Mutating an antibody against a bacterial response regulator

The target is a bacterial response regulator, or possibly one domain of it: RMMDDSFNYSDQPLVLVVDDVPDNLELMSELLLDSYRVKVASTGINALRIAASDTPPDLILLDVMMPGMDGYEVCRALKQNPRTENIPVIFLT

The starting antibody Fv, numbered sequentially along its heavy (HC) and light (LC) chains, is: VH: QVQLQQSGAELVKPGASVKLSCKASGYESTFYLANWVRQRPEQGLEWIGWILPSNRSTQYNEKFKGKATLTTDTSSSTAYMQLSRLTSEDSAVYFCARTDVFAFTEYWGQGTLVTVSA VL: DIVMTQSPATLSVTPGDRVSLSCRASQSIDDYLHWYQQKSHESPRLLIKYANERASGIPSRFSGSGSGSDFTLSINSVEPEDVGVYYCQNFNFDQSTFGAGTKLELK

In silico complex, binder last:
């Protein structure tokens, strides 16, 4: 994990990474922390909680294959909620 | 305001099956979990499982797999729980509860008494 | 399976008392801990969600604290209508477990 010490994290875009596999969350976080603030969620429903929070992400990276609420269902829910409908979503395969 | 109305009390014989219903009324999001909870006489709460009506996915407490089957009818805003092969140990009040997936707002039905008697 | 242990089993109090109810998880559950009140012959009522967030309409005398495996529900001035059973629930939207409950009664 490496960070640029001159970088102001408050100005960085916030990325939410959603994946039910802990190793995938860790890997993605390590790759993104150089350039982004990162939040993680291990379930689709918790991703919705975070997306609708007082500090919403600027982008959601969303795994498709998850138990219960899968990535497609999460995306559908995000787009039907006015608080989250404008957050861009990129699916991870 | 959301209100949950559960079906009426059931008196059945051992070995029978019953299907309980939980109908929602009022304005509500389509993204909620329909939970079911058992409370046996003078005992605590036992989570049975949930169903997500939007894609019909389910999660069960392992204890209730094979005992409970959760289904939904989105056109009538009704969640169902079928309990099979009833024994006296299944005599209890069964609650439904609706949990919004965004805000964790939660509404409870009034409970349905099931009595299994020979 | 996660076991939720509540203590004490019964708590006898006088109106105006400050009380604390304990809930301990058998392993870390982060903040996926919710508190319920159930009065006699009623459905459970959500009091606190995510360890420390009051549900809508819940009086400010109720508060929750803790994270990980040790959690507390506090009532800073018990009122007679607070009589009932209080349950903690681990619920992370995958599995759920309730504690056995703490009965709050008046002396």
């Amino acid at each position: 994990r490496m960070m640029d010490d001159s970088f102001n994290y408050s100005d960085q875009p916030l990325v939410l990474v959603v994946d039910d596999v802990p190793d995938n969350l860790e890997l993605m976080s390590e790759l993104l922390l150089d350039s982004y603030r990162v939040k993680v969620a291990s379930t689709g429903i918790n991703a919705l909680r975070i997306a609708a929070s007082d500090t919403p992400p600027d982008l959601i990276l969303l795994d498709v294959m998850m138990p219960g609420m899968d990535g497609y269902e999460v995306c559908r829910a995000l787009k039907q909620n006015p608080r989250t409908e404008n957050i861009p979503v990129i699916f991870l395969t | 305001q959301v209100q949950l109305q559960q079906s009426g009390a059931e008196l059945v014989k051992p070995g029978a099956s019953v299907k309980l219903s939980c109908k929602a009324s009022g304005y509500e999001s389509t993204f909620y979990l329909a939970n079911w909870v058992r409370q046996r006489p003078e005992q605590g709460l036992e989570w049975i499982g949930w169903i997500l009506p939007s894609n019909r996915s389910t999660q069960y407490n392992e204890k209730f797999k094979g005992k409970a089957t959760l289904t939904t009818d989105t056109s009538s805003s009704t969640a169902y729980m079928q309990l099979s092969r009833l024994t006296s140990e299944d005599s209890a009040v069964y609650f439904c509860a609706r949990t919004d997936v965004f805000a964790f707002t939660e509404y409870w039905g009034q409970g349905t008494l099931v009595t299994v008697s020979a | 399976d996660i076991v939720m242990t509540q203590s004490p089993a019964t708590l006898s109090v006088t109106p105006g008392d400050r009380v604390s109810l304990s809930c301990r998880a058998s392993q870390s559950i982060d903040d996926y801990l919710h508190w319920y009140q159930q009065k006699s012959h009623e459905s459970p009522r959500l009091l606190i969600k995510y360890a420390n967030e009051r549900a809508s309409g819940i009086p400010s005398r109720f508060s929750g604290s803790g994270s990980g495996s040790d959690f507390t529900l506090s009532i800073n001035s018990v009122e007679p209508e607070d009589v009932g059973v209080y349950y903690c629930q681990n619920f992370n939207f995958d599995q759920s477990t309730f504690g056995a409950g703490t009965k709050l009664e008046l002396k």

All structures and binding outcomes here are computed, not measured.

Is the HC Asn55→Asp + LC Asp31→His variant the better binder? On the target, HC Asn55 hydrogen-bonds to the Gly68 backbone and touches Glu73, while LC Asp31 forms a salt bridge with Arg49. Residues without a chain label are always the target's.

Prediction: No, far worse, with no reliable binding pose. The mutations probably place a negative charge beside Glu73 and remove a favorable one beside Arg49. The starting design remains the current lead.

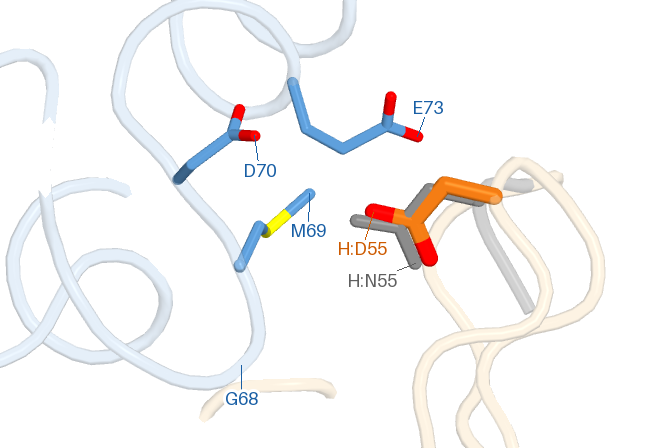
HC Asn55→Asp overlaid on the earlier pose near Gly68, Asp70 and Glu73, with the old side chain gray, the new one orange and target residues blue. Here and below, any dashes link polar atoms that lie close in one sampled model; the discussion ignores those that don't recur across predictions.

What would you expect from HC Phe31→Lys + HC Phe102→His? HC Phe31 lies against Met69, Arg76, Ala77 and Gln80, and HC Phe102 against Leu48, Ala52, Ala77 and Asn81.

Prediction: Expect much weaker binding, with no dependable pose. Polar replacements likely suit these partly nonpolar surfaces poorly.

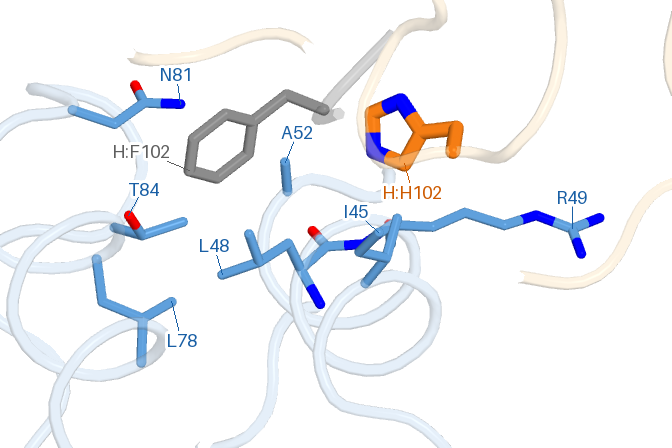
HC Phe102→His overlaid on the earlier pose near Leu48, Ala52 and Asn81.

Suppose HC Phe31→Trp + LC Tyr32→Phe + LC Asp94→Leu were present. Would the antibody bind more poorly? HC Phe31 covers the patch around Ala77, LC Tyr32 hydrogen-bonds to Asn46, and LC Asp94 has no lasting contact.

Prediction: No, better, and this becomes the current lead. HC Trp31 keeps the old contacts, reaches Glu73 and hydrogen-bonds to Gln80. LC Phe32 still touches Asn46 without the hydrogen bond, and LC Leu94 meets Thr43 and Pro67. Around Gly68, HC Gln59 gains contact, HC Ser57 loosens and HC Asn55 loses its hydrogen bond. Broader packing may explain the gain, though no one mutation can be credited.

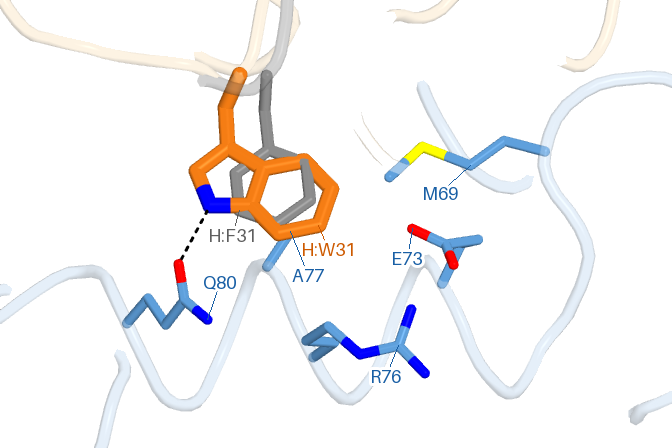
HC Phe31→Trp beside Met69, Glu73, Arg76, Ala77 and Gln80.

Is the HC Phe102→Leu + LC Tyr50→Gly variant a stronger binder? HC Phe102 now touches Leu48, Ala77 and Asn81, and LC Tyr50 rests against Arg49.

Prediction: No, it is far weaker and cannot be placed with confidence. Losing both rings probably leaves gaps against the target's helices.

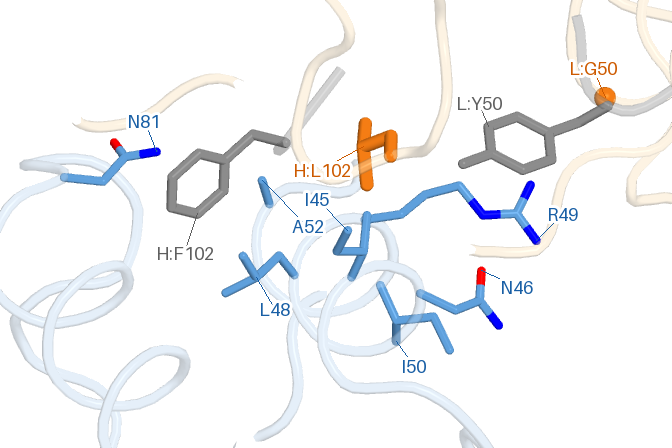
HC Phe102→Leu + LC Tyr50→Gly overlaid on the earlier pose near Leu48, Arg49 and Asn81.

Does HC Ser54→Gly + HC Ser57→Gly strengthen binding? HC Ser54 hydrogen-bonds to Glu73, while HC Ser57 only grazes Gly68.

Prediction: No, binding gets much weaker and the pose is uncertain. Glycine has no hydroxyl to offer Glu73, and the pair may make the loop too flexible.

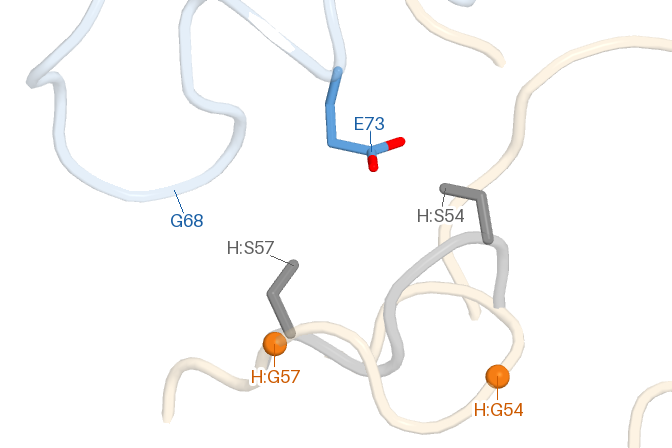
HC Ser54→Gly + HC Ser57→Gly overlaid on the earlier pose near Gly68 and Glu73.

How does HC Trp50→Leu + HC Asn55→Lys + LC Leu94→Phe compare with the current lead? The original residues touch Gly68, Glu73, and Thr43 with Pro67, respectively.

Prediction: It binds far more weakly, without a trustworthy pose. Lysine could in principle pair with Glu73, but reshaping the packing along the Pro67–Gly68 loop may outweigh any benefit.

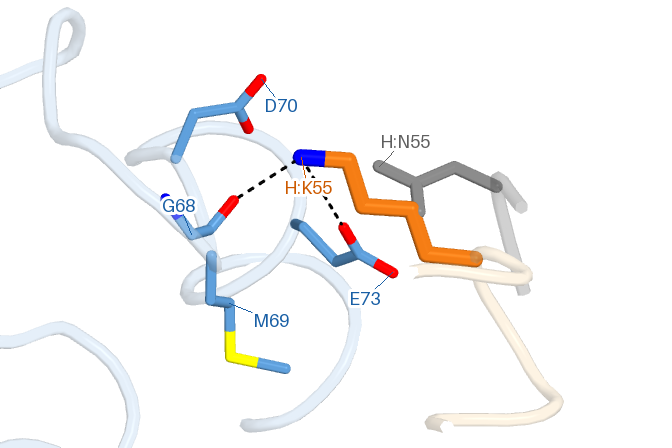
HC Asn55→Lys near Gly68, Asp70 and Glu73.

Is the HC Trp31→Glu + LC Asp31→Trp variant the better binder? HC Trp31 spreads from Met69 to Gln80, and LC Asp31 pairs with Arg49.

Prediction: No, far worse, and no clear pose emerges. Exchanging ring and acid probably sacrifices both broad packing and the salt bridge.

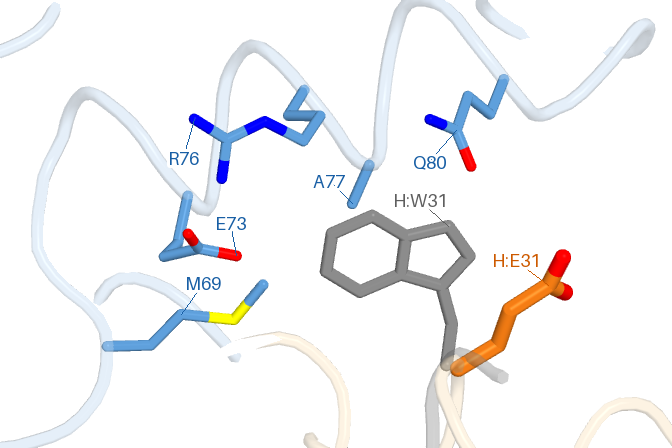
HC Trp31→Glu overlaid on the earlier pose near Glu73, Arg76 and Gln80.

What would you expect from HC Trp31→Tyr + HC Val101→Ala? HC Trp31 hydrogen-bonds to Gln80, and HC Val101 sits against Ile45 and Leu48.

Prediction: Expect much weaker binding, with the pose in doubt. Phenylalanine served at HC 31, so a smaller ring alone is an unlikely explanation. Tyrosine's hydroxyl or a cavity left by alanine may be responsible.

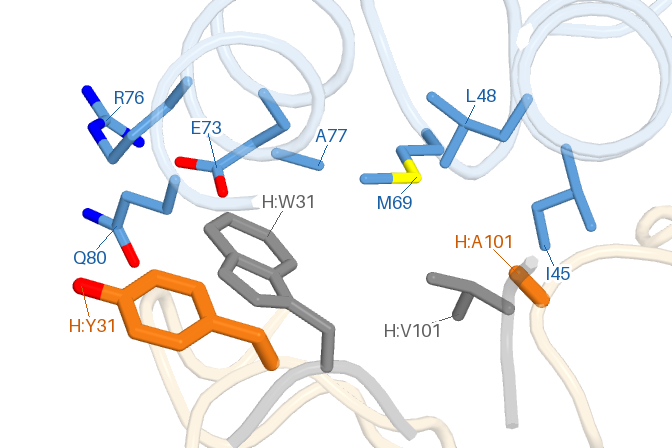
HC Trp31→Tyr + HC Val101→Ala overlaid on the earlier pose near Ile45, Leu48, Met69 and Gln80.

Suppose HC Ser54→Thr + LC Phe32→Met + LC Asn92→Arg were present. Would binding suffer? HC Ser54 bonds to Glu73, LC Phe32 touches Asn46, and LC Asn92 brushes Thr43.

Prediction: Yes, this is a poorer binder. Threonine keeps the hydrogen bond and methionine the Asn46 contact, but arginine finds no steady partner. HC Ser57 settles against Gly68 as HC Trp50 and HC Gln59 leave it, and HC Val101 loses Ile45, suggesting a looser fit overall.

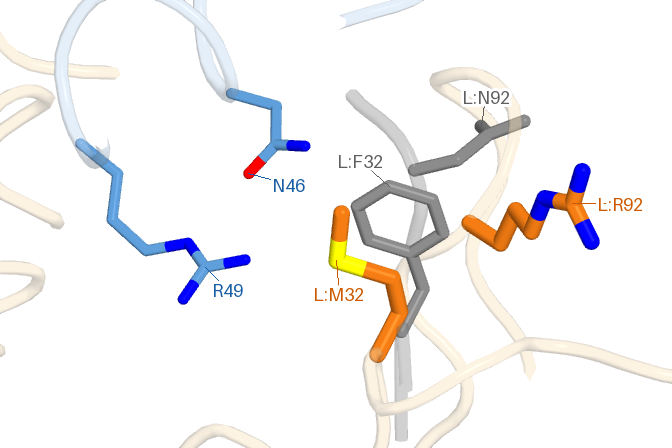
LC Phe32→Met + LC Asn92→Arg with Asn46 and Arg49.

Is the HC Ser54→Ile + LC Asp31→Gln variant a stronger binder? The original side chains engage the charged Glu73 and Arg49, respectively.

Prediction: No, it is far weaker, with no convincing pose. Isoleucine cannot donate a side-chain hydrogen bond and glutamine is uncharged, so both pairings probably suffer.

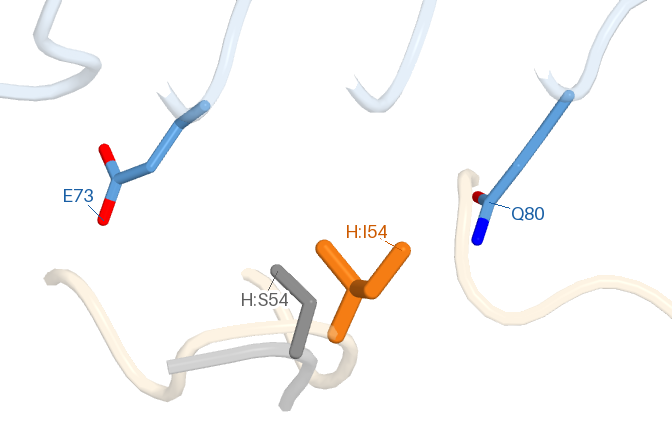
HC Ser54→Ile near Glu73 and Gln80.

Does HC Leu52→Phe + HC Val101→Phe + LC Tyr50→Lys strengthen binding? HC Leu52 touches Met69, HC Val101 touches Ile45 and Leu48, and LC Tyr50 lies along Arg49.

Prediction: No, binding gets much weaker and no pose is secure. The new rings may crowd the interface, and lysine may repel Arg49.

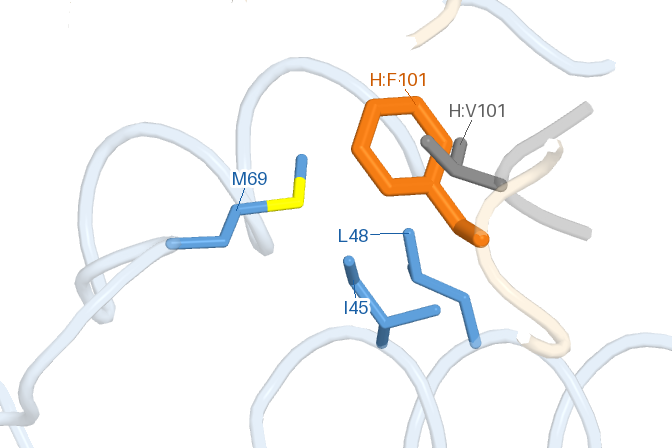
HC Val101→Phe overlaid on the earlier pose near Ile45, Leu48 and Met69.

How does HC Trp31→Arg + LC Leu94→Ile compare with the current lead? HC Trp31 covers a patch that includes Arg76, while LC Leu94 contacts Thr43 and Pro67.

Prediction: It binds far more weakly and lacks a reliable pose. Arginine likely replaces the ring's packing poorly and may repel Arg76. Isoleucine's share is unknown.

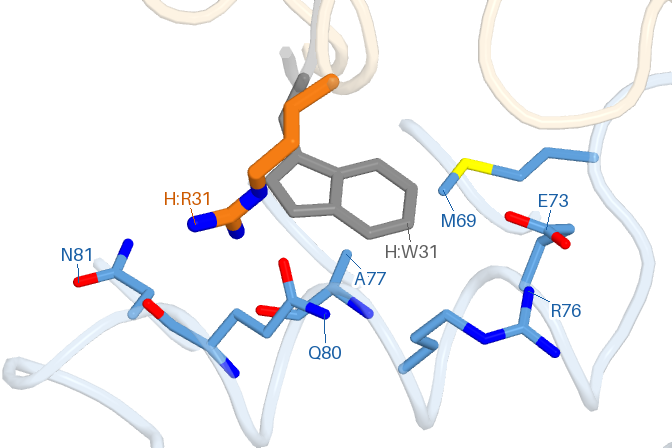
HC Trp31→Arg overlaid on the earlier pose near Glu73, Arg76 and Gln80.

Is the HC Leu33→Asn + LC Leu94→Ile variant the better binder? HC Leu33 rests on Ile45, and LC Leu94 on Thr43 and Pro67.

Prediction: No, far worse, with its placement unresolved. Asparagine is probably too polar for Ile45. Isoleucine is common to this round and the previous one, but neither isolates it.

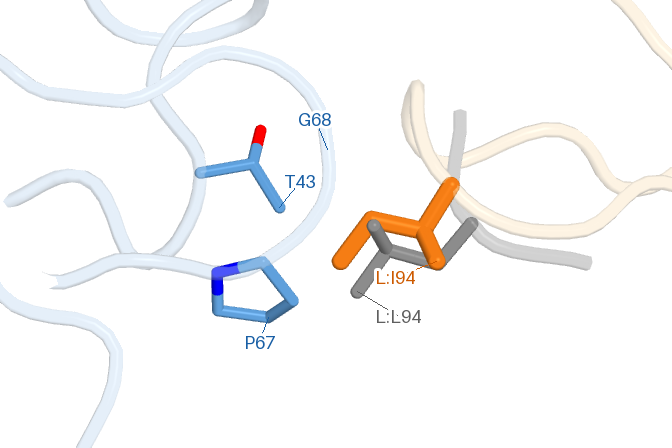
LC Leu94→Ile overlaid on the earlier pose near Thr43, Pro67 and Gly68.

What would you expect from HC Thr30→Ile + LC Ala55→Val? Neither original residue holds a steady contact with the target.

Prediction: Expect stronger binding, and this variant becomes the current lead. The new residues make no lasting contact either, so the interface contacts do not explain the gain.

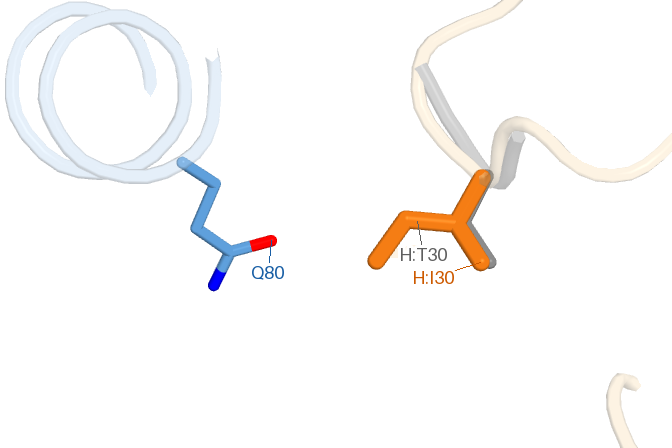
HC Thr30→Ile with Gln80.

Suppose HC Leu52→Gly + LC Asn92→Phe were present. Would the antibody be a poorer binder? HC Leu52 leans on Met69, and LC Asn92 just reaches Thr43.

Prediction: Yes, much poorer, with no credible pose. Glycine likely uncovers Met69, and the bulky ring may disturb its own loop.

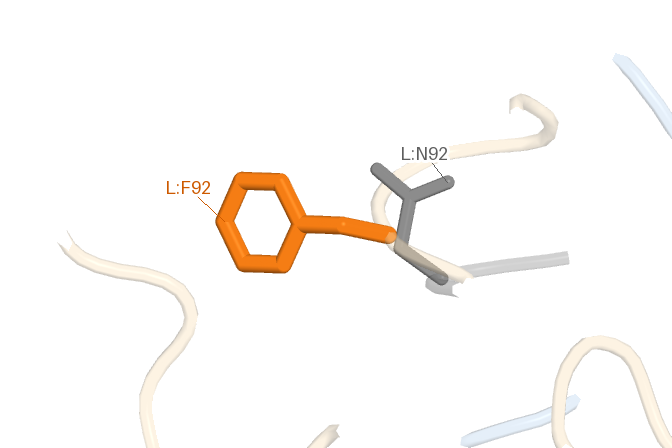
LC Asn92→Phe overlaid on the earlier pose, with no target residue close enough to be drawn.

Is the HC Ile30→Asp + LC Tyr50→Phe variant a stronger binder? HC Ile30 has no steady target partner, and LC Tyr50 lies against Arg49.

Prediction: No, it is weaker. Aspartate makes no lasting contact, phenylalanine still touches Arg49, and HC Trp31 picks up contact with Glu73. These contacts leave the decline unexplained, though the added charge or missing hydroxyl could matter.

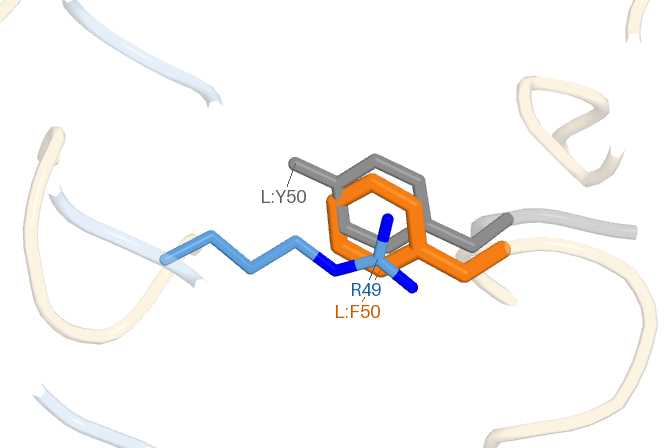
LC Tyr50→Phe beside Arg49.

Does LC Asn92→Asp + LC Phe93→Gly strengthen binding? LC Asn92 skims Thr43, and LC Phe93 presses on Ile45.

Prediction: Yes, it strengthens binding, giving a new current lead. LC Asp92 forms a backbone hydrogen bond with Thr43, while LC Gly93 only grazes Thr43 and Ile45. Glycine may free the loop to make that bond, but the mutations are not tested separately.

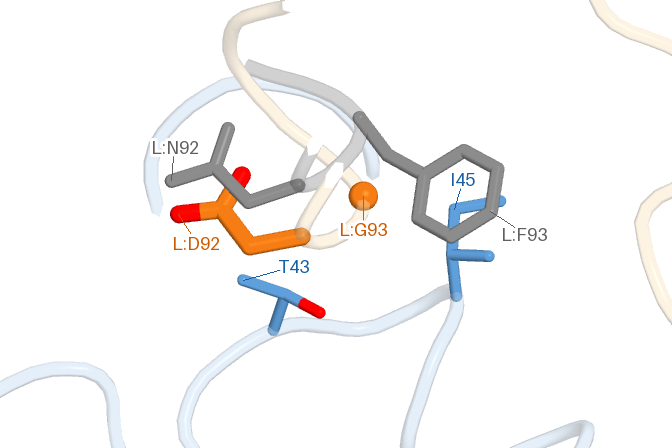
LC Asn92→Asp + LC Phe93→Gly near Thr43 and Ile45.

How does HC Leu33→Phe + HC Val101→Leu + LC Leu94→Trp compare with the current lead? HC Leu33 and HC Val101 share Ile45, the valine also touches Leu48, and LC Leu94 meets Thr43 and Pro67.

Prediction: It binds far more weakly, with no settled pose. Every replacement is larger, so crowding is a plausible cause.

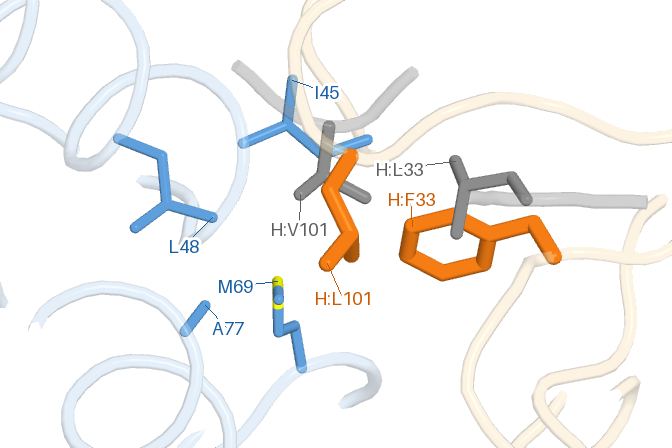
HC Leu33→Phe + HC Val101→Leu near Ile45, Leu48 and Met69.

The best design carries HC Thr30→Ile + HC Phe31→Trp + LC Tyr32→Phe + LC Ala55→Val + LC Asn92→Asp + LC Phe93→Gly + LC Asp94→Leu. It is predicted to bind far better than the start, with a confidently modelled interface: VH: QVQLQQSGAELVKPGASVKLSCKASGYESIWYLANWVRQRPEQGLEWIGWILPSNRSTQYNEKFKGKATLTTDTSSSTAYMQLSRLTSEDSAVYFCARTDVFAFTEYWGQGTLVTVSA VL: DIVMTQSPATLSVTPGDRVSLSCRASQSIDDFLHWYQQKSHESPRLLIKYANERVSGIPSRFSGSGSGSDFTLSINSVEPEDVGVYYCQNFDGLQSTFGAGTKLELK

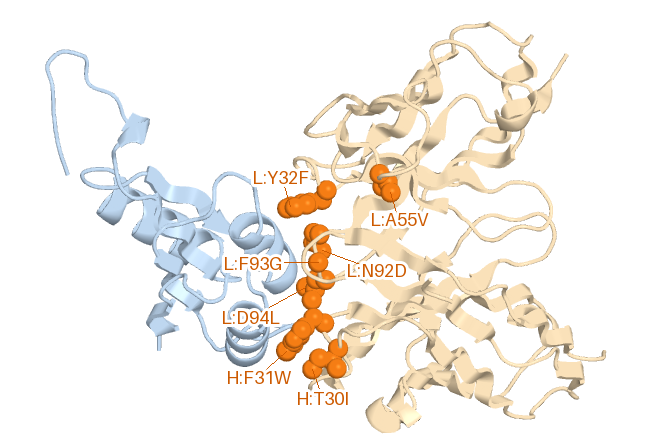
The final complex, with the target pale blue, the binder pale orange and side chains that differ from the start as orange spheres.

The predictions favor closely fitted nonpolar side chains across the target's helices: tryptophan at HC 31 over Met69, Arg76, Ala77 and Gln80, phenylalanine at HC 102 against Leu48, Ala77 and Asn81, and HC Leu33 and HC Val101 against Ile45. HC Leu52, HC Trp50 and LC Leu94 extend this packing over Met69, Gly68 and Pro67.

They also favor matched polar partners. Glu73 takes a small hydroxyl donor at HC 54, and Arg49 takes the acids LC Asp31 and LC Glu53 alongside the LC Tyr50 ring. Hydrogen bonds join HC Ser57 to the Gly68 backbone and, through a backbone interaction, LC Asp92 to Thr43, with glycine next door at LC 93.

Since every round combines mutations, single-position lessons remain inferences. The predictions argue against charge at HC 31, removing the acid at LC 31 or the hydroxyl at HC 54, and enlarging or shrinking HC Leu52, HC Val101 and their nonpolar partners HC Leu33 and HC Phe102.